# A nanobody against a clostridial DUF3006 domain-containing protein

The target, a DUF3006 domain-containing protein from Clostridia: MPIVIDRFDGNYAVCETGSGCEPVYVPRIRLPAFASEGDVLVLSEDGVYAIDAACTATLRKEAQRRLAALLHTEKE

The starting nanobody, numbered sequentially along its chain: QVQLQESGGGLVQAGGSLRLSCAASGSIRRIFNAGWYRQAPGKQRELLASIDYFGNAQYADSVKDRFTISRDNAKNTVYLQINSLKPEDTAVYYCNSGLEDYSGDDNSYWGQGTQVTVSS

Computed backbone of the complex, before any changes:
């Protein structure tokens, strides 16, 4: 189940889990410093979060395609 | 008491290289991650490179081809190799690390910084 950073709130990343009910709070000090909104996290066996770069890139490409399509349809 | 100490800065000519070190000391159980930052006078602090618990590195686009971060867990030390230096790289370089101490608390620490000055 993917964990996606929605926003940062102080010392925590506020993450969505796909279930939609409760956010997951991940301490920023357990995340790589470049972690940013929209990054997909994976929890390792060691209890440490890592960025799923491949999944993150896929989601970002889809969002870019959706925005580009929206902007074209709003033209005129 | 955990402390981070940067070293390895100095004056270097353009095109030169330096290896910065960030040594962590104190009651440390695990280092989750580390990052290198810099701040030039009058500018916002800029994240340059990070390394996660597993050794995976990420870099700012501005330095991606010139800087390399690494870690030595046995020495609790993180390094930043900075190559092909330019005058615009002049700044104070800081390390930051998220780590677990022996009390079981997760904390974030900053070093005091090391000056890098690149002359043309």
């Amino acid at each position: 189940m993917p964990i996606v950073i929605d926003r940062f709130d102080g010392n925590y990343a506020v993450c969505e889990t796909g279930s939609g009910c409760e956010p997951v709070y991940v301490p920023r000090i357990r995340l790589p410093a470049f972690a940013s909104e929209g990054d997909v996290l994976v929890l390792s066996e060691d209890g440490v979060y890592a960025i799923d770069a491949a999944c993150t890139a896929t989601l970002r490409k889809e969002a870019q395609r959706r925005l580009a399509a929206l902007l074209h349809t709003e033209k005129e | 008491q955990v402390q981070l100490q940067e070293s390895g800065g100095g004056l270097v000519q353009a095109g030169g290289s330096l290896r910065l070190s960030c040594a962590a000391s104190g009651s440390i159980r695990r280092i989750f991650n580390a990052g290198w930052y810099r701040q030039a006078p009058g500018k916002q602090r800029e994240l340059l490179a990070s390394i996660d618990y597993f050794g995976n590195a990420q870099y700012a686009d501005s330095v991606k081809d010139r800087f390399t971060i690494s870690r030595d867990n046995a020495k609790n030390t993180v390094y930043l190799q900075i190559n092909s230096l330019k005058p615009e790289d002049t700044a104070v370089y800081y390390c930051n690390s998220g780590l677990e101490d022996y009390s079981g608390d997760d904390n974030s620490y900053w070093g005091q910084g090391t000056q890098v000055t690149v002359s043309s």

All structures and binding effects described here were predicted by computation, not measured.

## CDR1 and the target's Arg30

We began with F32Y+N107Y, which came out ahead of the starting design in the prediction. In the binder's CDR1, Phe32 had rested against the target's Arg30 and Val48. Tyrosine kept that packing and added a hydrogen bond to the arginine, a plausible source of the gain. Position 107 in CDR3 only grazed the target's Ile29 before and after, though its share could not be separated. This variant became the baseline.

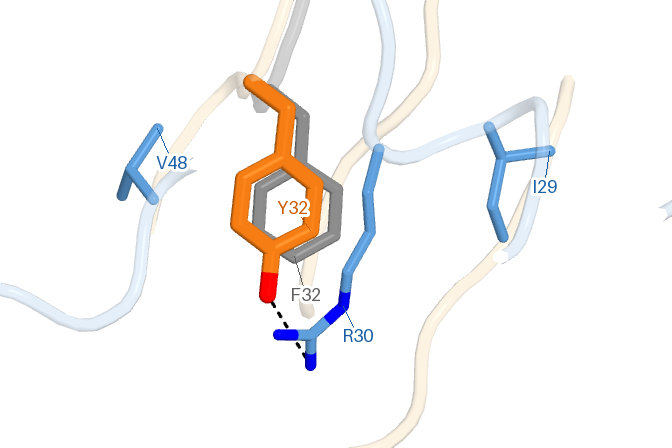
F32Y near target Ile29, Arg30 and Val48, with the old side chain in gray, the new one in orange and target residues in blue. These views use one predicted model apiece and draw its polar contacts as dashes; the text follows the consensus of the predictions, so the two can differ.

R30Y+Y32N+S108I was computed to be strongly unfavorable. The binder had an Arg30 of its own, which hydrogen-bonded to the backbone of target Asp46, while its Ser108 lay against target Ile29. The variant could not be placed reliably on the target, so we could reason only from the old contacts. Asparagine at 32 probably offered too little surface to replace the ring.

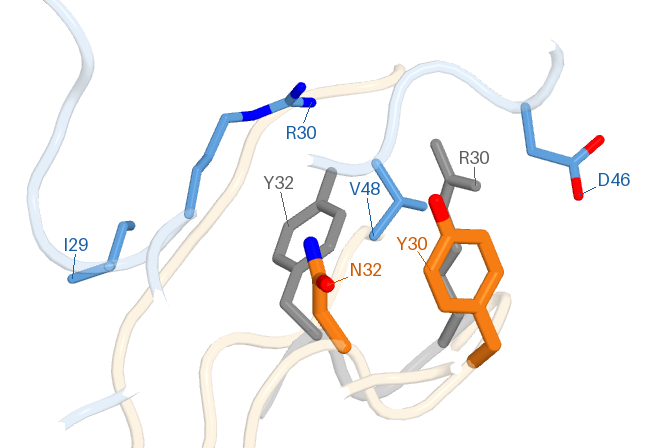
Y32N and R30Y near target Ile29, Arg30, Asp46 and Val48.

Y32F+Y53F+D106E came out behind in the prediction, despite its conservative chemistry. It removed the hydroxyls from binder Tyr32 and from Tyr53, a CDR2 residue lying on target Val48. It also lengthened binder Asp106, the salt-bridge partner of target Arg30. The pose was uncertain, but keeping the rings and the charge had not been enough.

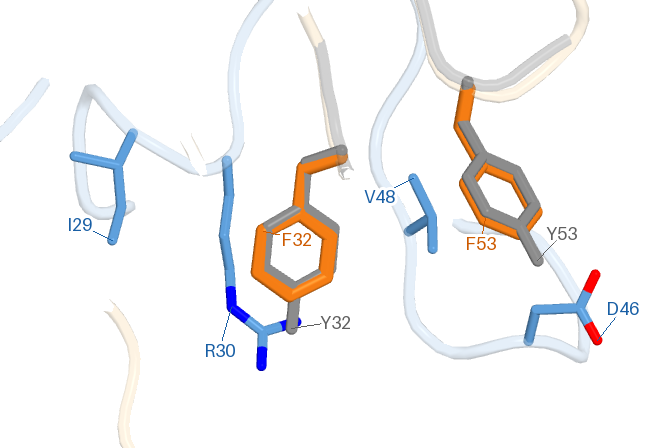
Y32F and Y53F near target Ile29, Arg30, Asp46 and Val48.

## CDR3 and the edges of the interface

Next came G98P+D106T, expected to reduce affinity sharply. Threonine gave up the charge that binder Asp106 had presented to target Arg30. Binder Gly98 hardly reached target Ile29, but proline restricts the backbone and may have bent CDR3 out of shape. No dependable pose emerged to distinguish these effects.

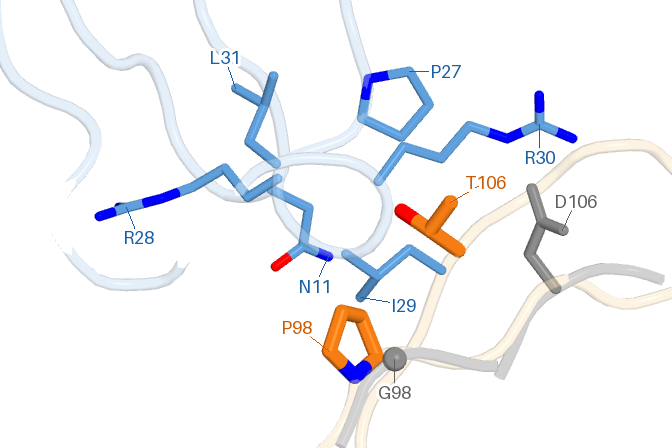
D106T and G98P laid onto the baseline's pose, near target Ile29, Arg30 and Leu31.

With Y59F+Y107F, predicted affinity was essentially unchanged. Binder positions 59 and 107 just brushed target Phe34 and Ile29, respectively, whichever ring they carried. Their hydroxyls seemed to contribute little at these margins, and we kept the existing baseline.

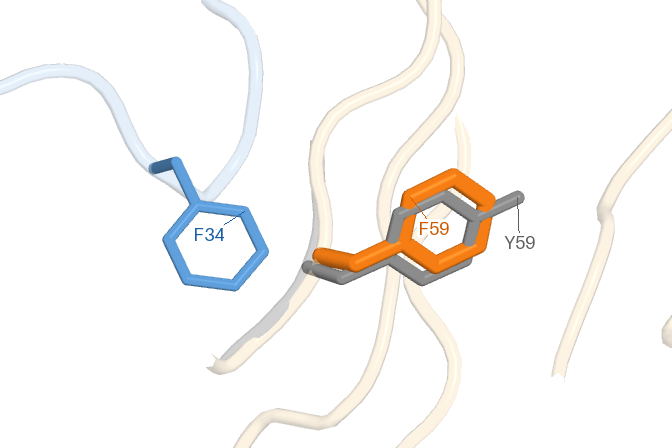
Y59F beside target Phe34.

R30H+D106W was computed to be unfavorable. Histidine, being shorter than the binder's arginine, may have fallen short of the target's Asp46 backbone. Tryptophan put a bulky, neutral ring where an acid had paired with target Arg30. The resulting arrangement was too uncertain to confirm either explanation.

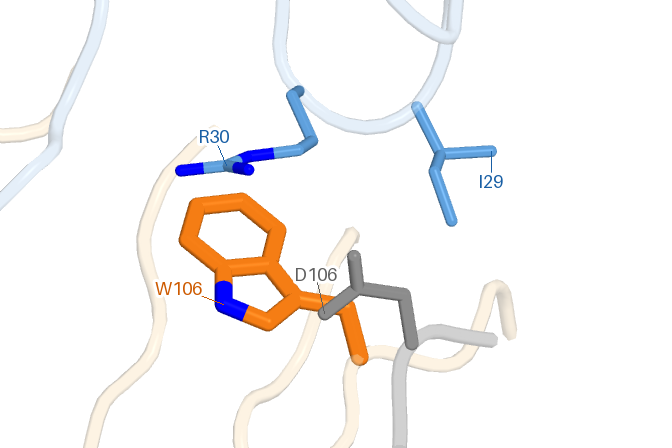
D106W beside target Ile29 and Arg30.

The prediction put R30S+Y59D far behind, with no clear placement on the target. Serine had even less reach toward the target's Asp46 backbone. Binder Tyr59 had made only a glancing contact with target Phe34, although exchanging its ring for a charge could have disturbed the nanobody itself.

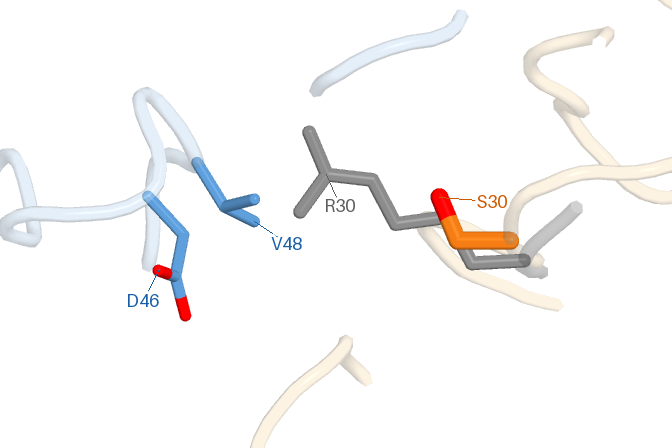
R30S near target Asp46 and Val48.

## The target's loop from Leu31 to Phe34

For D52R+G98Y, we saw a large drop in expected affinity. Asp52, in the binder's CDR2, had sat against target Pro32, and arginine both reversed its charge and added length. Tyrosine introduced a ring at binder position 98, near target Ile29, where there had been no side chain. Crowding was a reasonable guess, though the complex was not modelled convincingly.

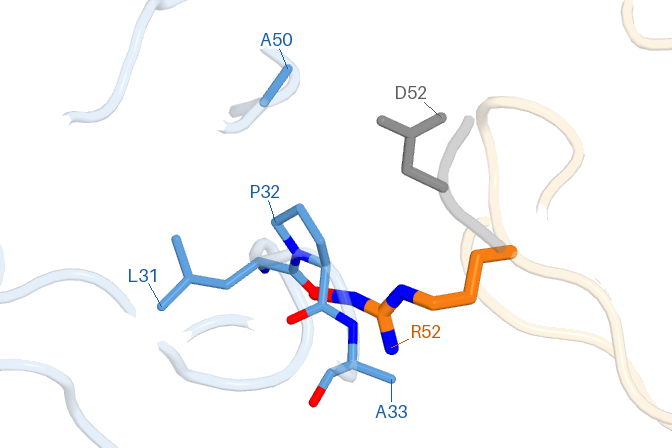
D52R near target Leu31, Pro32, Ala33 and Ala50.

Y32R+S50F was computed to be very unfavorable and gave no trustworthy pose. Binder Ser50 had fitted against target Ala33 and Phe34. A phenylalanine might seem a natural partner for that nonpolar loop, but only if there is room for it. Meanwhile, arginine at binder position 32 brought a positive charge toward target Arg30.

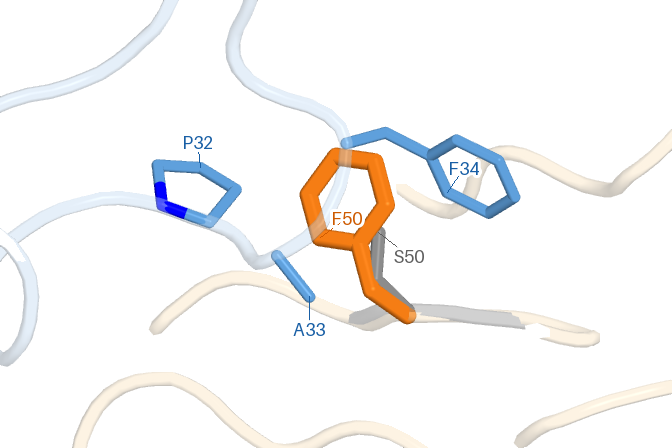
S50F laid onto the baseline's pose, beside target Pro32, Ala33 and Phe34.

D52P+F54D came out behind in the prediction. Binder Phe54 had covered Val48 and Ala50 on a target strand, and aspartate is poorly suited to such a nonpolar surface. Proline at binder position 52, next to target Pro32, may also have strained CDR2. Where the variant would sit remained unclear.

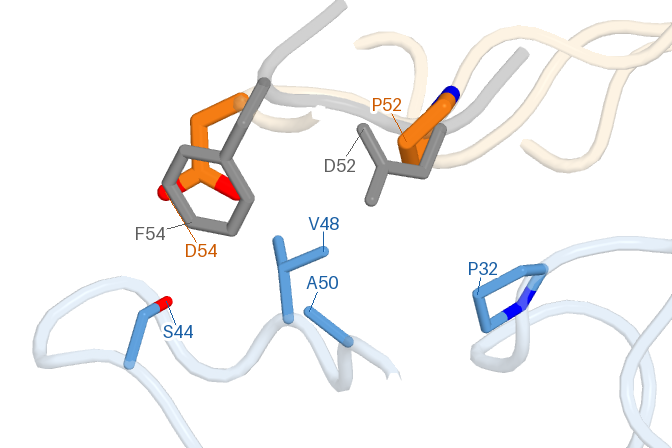
F54D and D52P near target Pro32, Ser44, Val48 and Ala50.

S50F+Y53R was expected to reduce affinity substantially. Again a large ring replaced the binder's serine beside target Ala33 and Phe34, this time as the tyrosine on target Val48 gave way to a flexible, charged chain. The pose was unreliable, but a second setback involving S50F strengthened the suspicion that space there was tight.

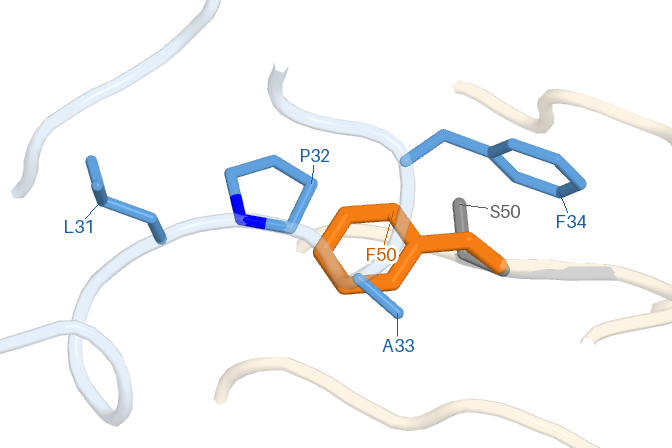
S50F laid onto the baseline's pose, beside target Leu31, Pro32, Ala33 and Phe34.

Y32D+N33I also finished far behind in the prediction, without a settled pose. Binder Asn33 in CDR1 had hydrogen-bonded to the backbone of target Ile29 and Leu31 while packing against Leu31 and Pro32. An isoleucine side chain cannot make those bonds. Aspartate at binder position 32 might have attracted target Arg30, but it sacrificed the ring that lay on Val48.

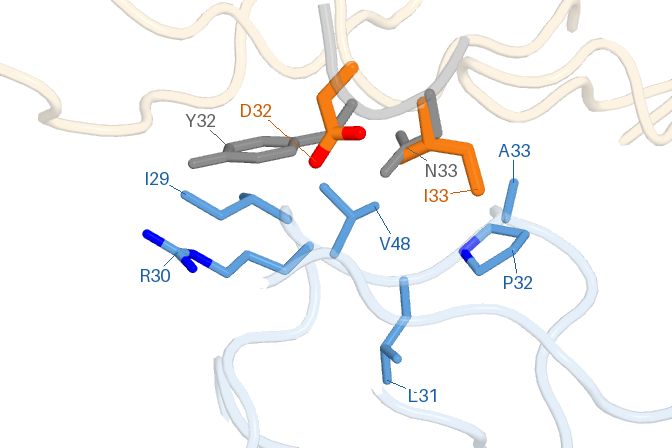
N33I and Y32D laid onto the baseline's pose, near target Ile29 through Ala33 and Val48.

## CDR2 and the target's strands

F54L+D106S was computed to be strongly favorable. Where binder Phe54 had touched target Val48 and Ala50, leucine packed against Ser44 and Ala50. Binder Arg30 now reached Val48, and binder Ser50 gained packing on target Pro32 and a hydrogen bond to the Phe34 backbone. Perhaps the smaller leucine let CDR2 settle more closely.

Notice what was given up, though. Binder Ser106 scarcely met target Ile29 and Arg30, so the salt bridge was gone, as was the hydrogen bond from binder Tyr32 to that arginine. Neither was therefore indispensable in the model. We could not divide the credit between the mutations, and both went into the new baseline.

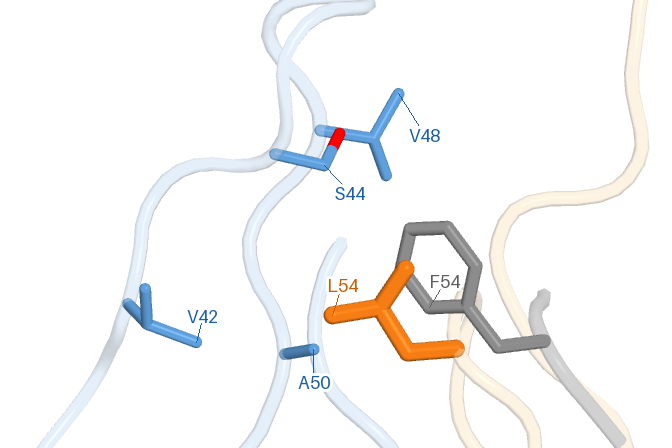
F54L near target Val42, Ser44, Val48 and Ala50.

Against this baseline, Y53R+Q58Y was expected to reduce affinity greatly. Binder Tyr53 now lay across target Ser44, Asp46 and Val48 and hydrogen-bonded to Asp46. Arginine could in principle pair with that acid, but would lack the ring's broad packing face. Tyrosine at binder position 58 added bulk where glutamine had met target Phe34. No credible pose was found.

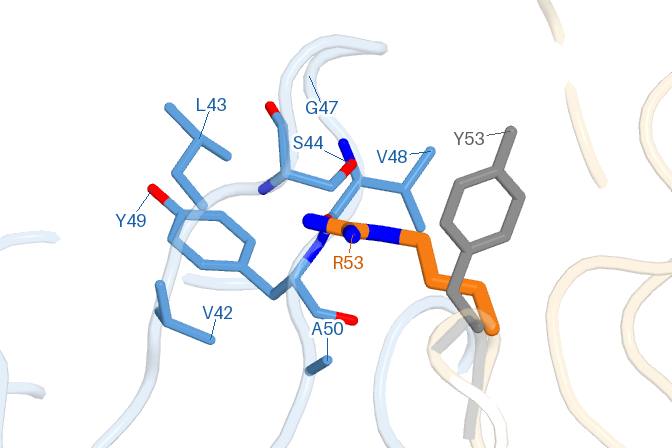
Y53R laid onto the baseline's pose, near target Ser44, Val48 and Ala50.

## Around the target's Phe34 and Pro32

S50Y+Q58I+Y107W came out far behind in the prediction, and its orientation was uncertain. Tyrosine retained a hydroxyl at binder position 50, but probably held it too far out to reproduce serine's bond to the target's Phe34 backbone. Isoleucine altered the binder's neighboring contact with Phe34. The tryptophan, at a marginal site near target Ile29, could not be judged separately.

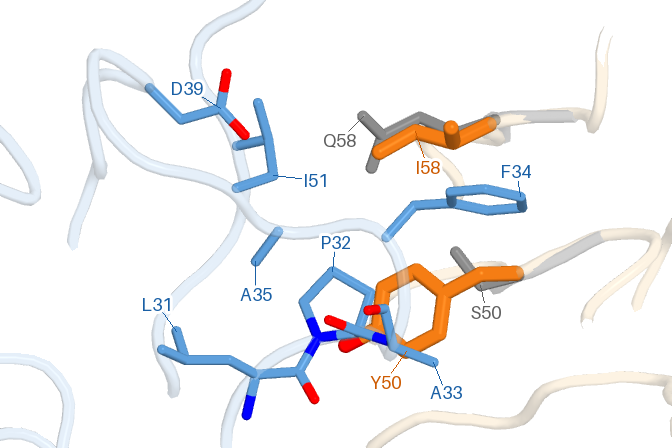
S50Y and Q58I laid onto the baseline's pose, near target Pro32, Ala33, Phe34 and Ile51.

The computed effect of D52P+Y53R+Q58V was heavily unfavorable. In this baseline, binder Asp52 packed against target Pro32 and Ala50 and hydrogen-bonded to the Ile51 backbone. Proline probably could not keep that bond. The variant also removed the binder's Tyr53 ring and shortened the side chain facing target Phe34, and it yielded no well-defined complex.

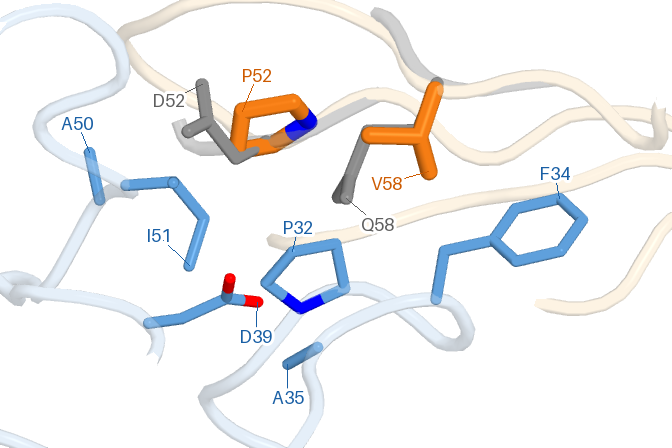
Q58V and D52P laid onto the baseline's pose, near target Pro32, Phe34, Ala50 and Ile51.

With N33R+L54S, expected affinity fell steeply. Arginine can donate hydrogen bonds, but was probably too long for the spot where binder Asn33 met the backbone of target Ile29 and Leu31. Serine at binder position 54 withdrew much of the nonpolar surface covering target Ser44 and Ala50. Without a reliable pose, both readings remained inferences.

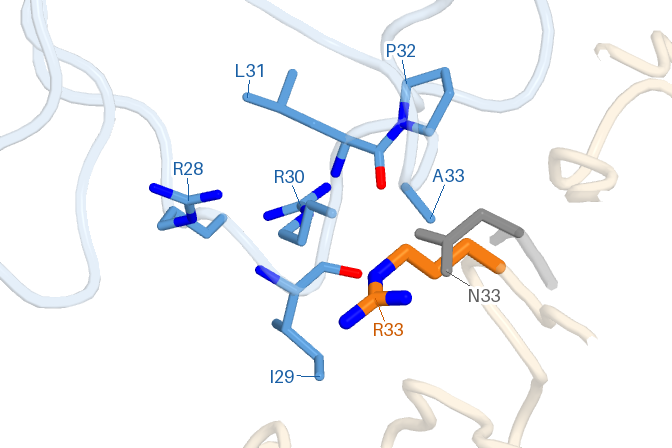
N33R near target Arg28 through Ala33.

## The target's Ile51 and Arg30

N56L+S106D+Y107W was expected to enhance affinity. In the binder's CDR2, Asn56 had hydrogen-bonded to the backbone of target Ile51. Leucine traded that bond for packing against Ile51 and Ala53, both nonpolar partners. Restoring binder Asp106 brought back the salt bridge to target Arg30, along with packing on that arginine and Ile29. Binder Tyr32 regained its hydrogen bond to the same arginine, and binder Ser108 again met Ile29.

Binder Trp107, like the tyrosine before it, only skimmed Ile29, so its contacts explained little. The gain belonged to the combination, which became the baseline.

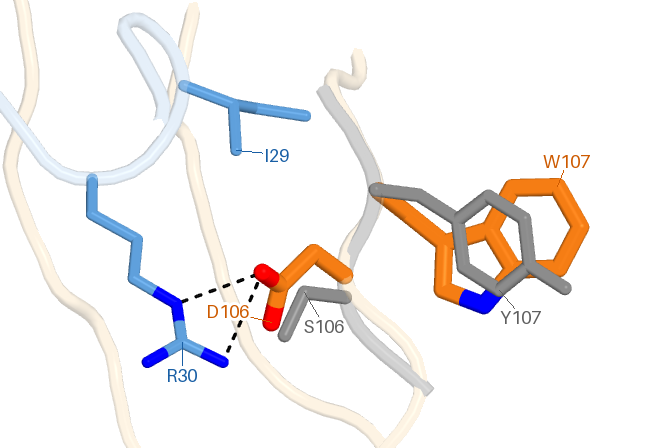
S106D and Y107W beside target Ile29 and Arg30.

## The interface as a whole

That variant was the best overall. It carried F32Y+F54L+N56L+N107W relative to the start, with Asp106 back in place. It came out far ahead of the starting design in the prediction, and its interface was modelled with confidence.

Its sequence: QVQLQESGGGLVQAGGSLRLSCAASGSIRRIYNAGWYRQAPGKQRELLASIDYLGLAQYADSVKDRFTISRDNAKNTVYLQINSLKPEDTAVYYCNSGLEDYSGDDWSYWGQGTQVTVSS

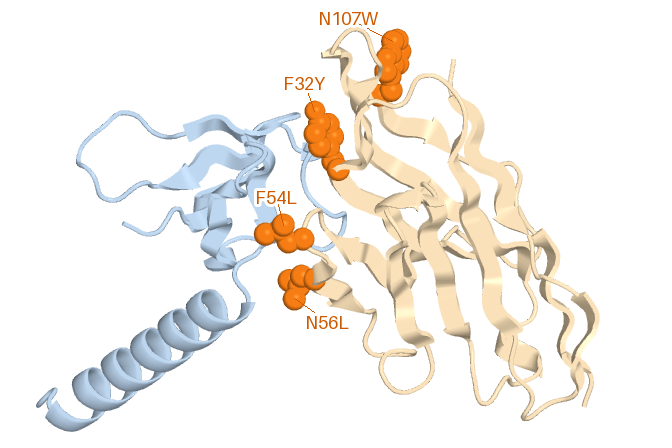
The final complex, with the target in pale blue, the binder in pale orange and side chains that differ from the start as orange spheres.

So what did this target want from a binder? Because the mutations came in groups, the answer rested on patterns across variants. Along the target's stretch from Ile29 to Phe34, the predictions favored compact polar side chains that could reach the backbone, namely binder Asn33 and Ser50. Binder Leu47, in the framework, and Gln58 packed against Ala33 and Phe34 or Phe34 alone, respectively, while binder Asp52 linked Pro32 to the Ile51 backbone.

Over the target's strands and nearby residues, the predictions favored a tyrosine at binder position 53, spanning Ser44, Asp46 and Val48, and medium-sized nonpolar side chains at 54 and 56, against Ala50, Ile51 and Ala53. They also favored keeping the binder's long Arg30 for the Asp46 backbone. The target's own Arg30 was well served by binder Tyr32 and Asp106, although one large predicted gain came without their polar bonds. Binder positions 59 and 107 tolerated aromatic swaps.

The predictions argued against large rings at binder position 50, proline or arginine at 52, arginine at 53, small polar residues at 54, and losing the ring at 32. Every variant that replaced binder Arg30, Asn33, Gln58 or Gly98 also came out behind. What they favored overall was preserving the close polar fit to the target's backbone, with moderately sized nonpolar side chains packed beside it.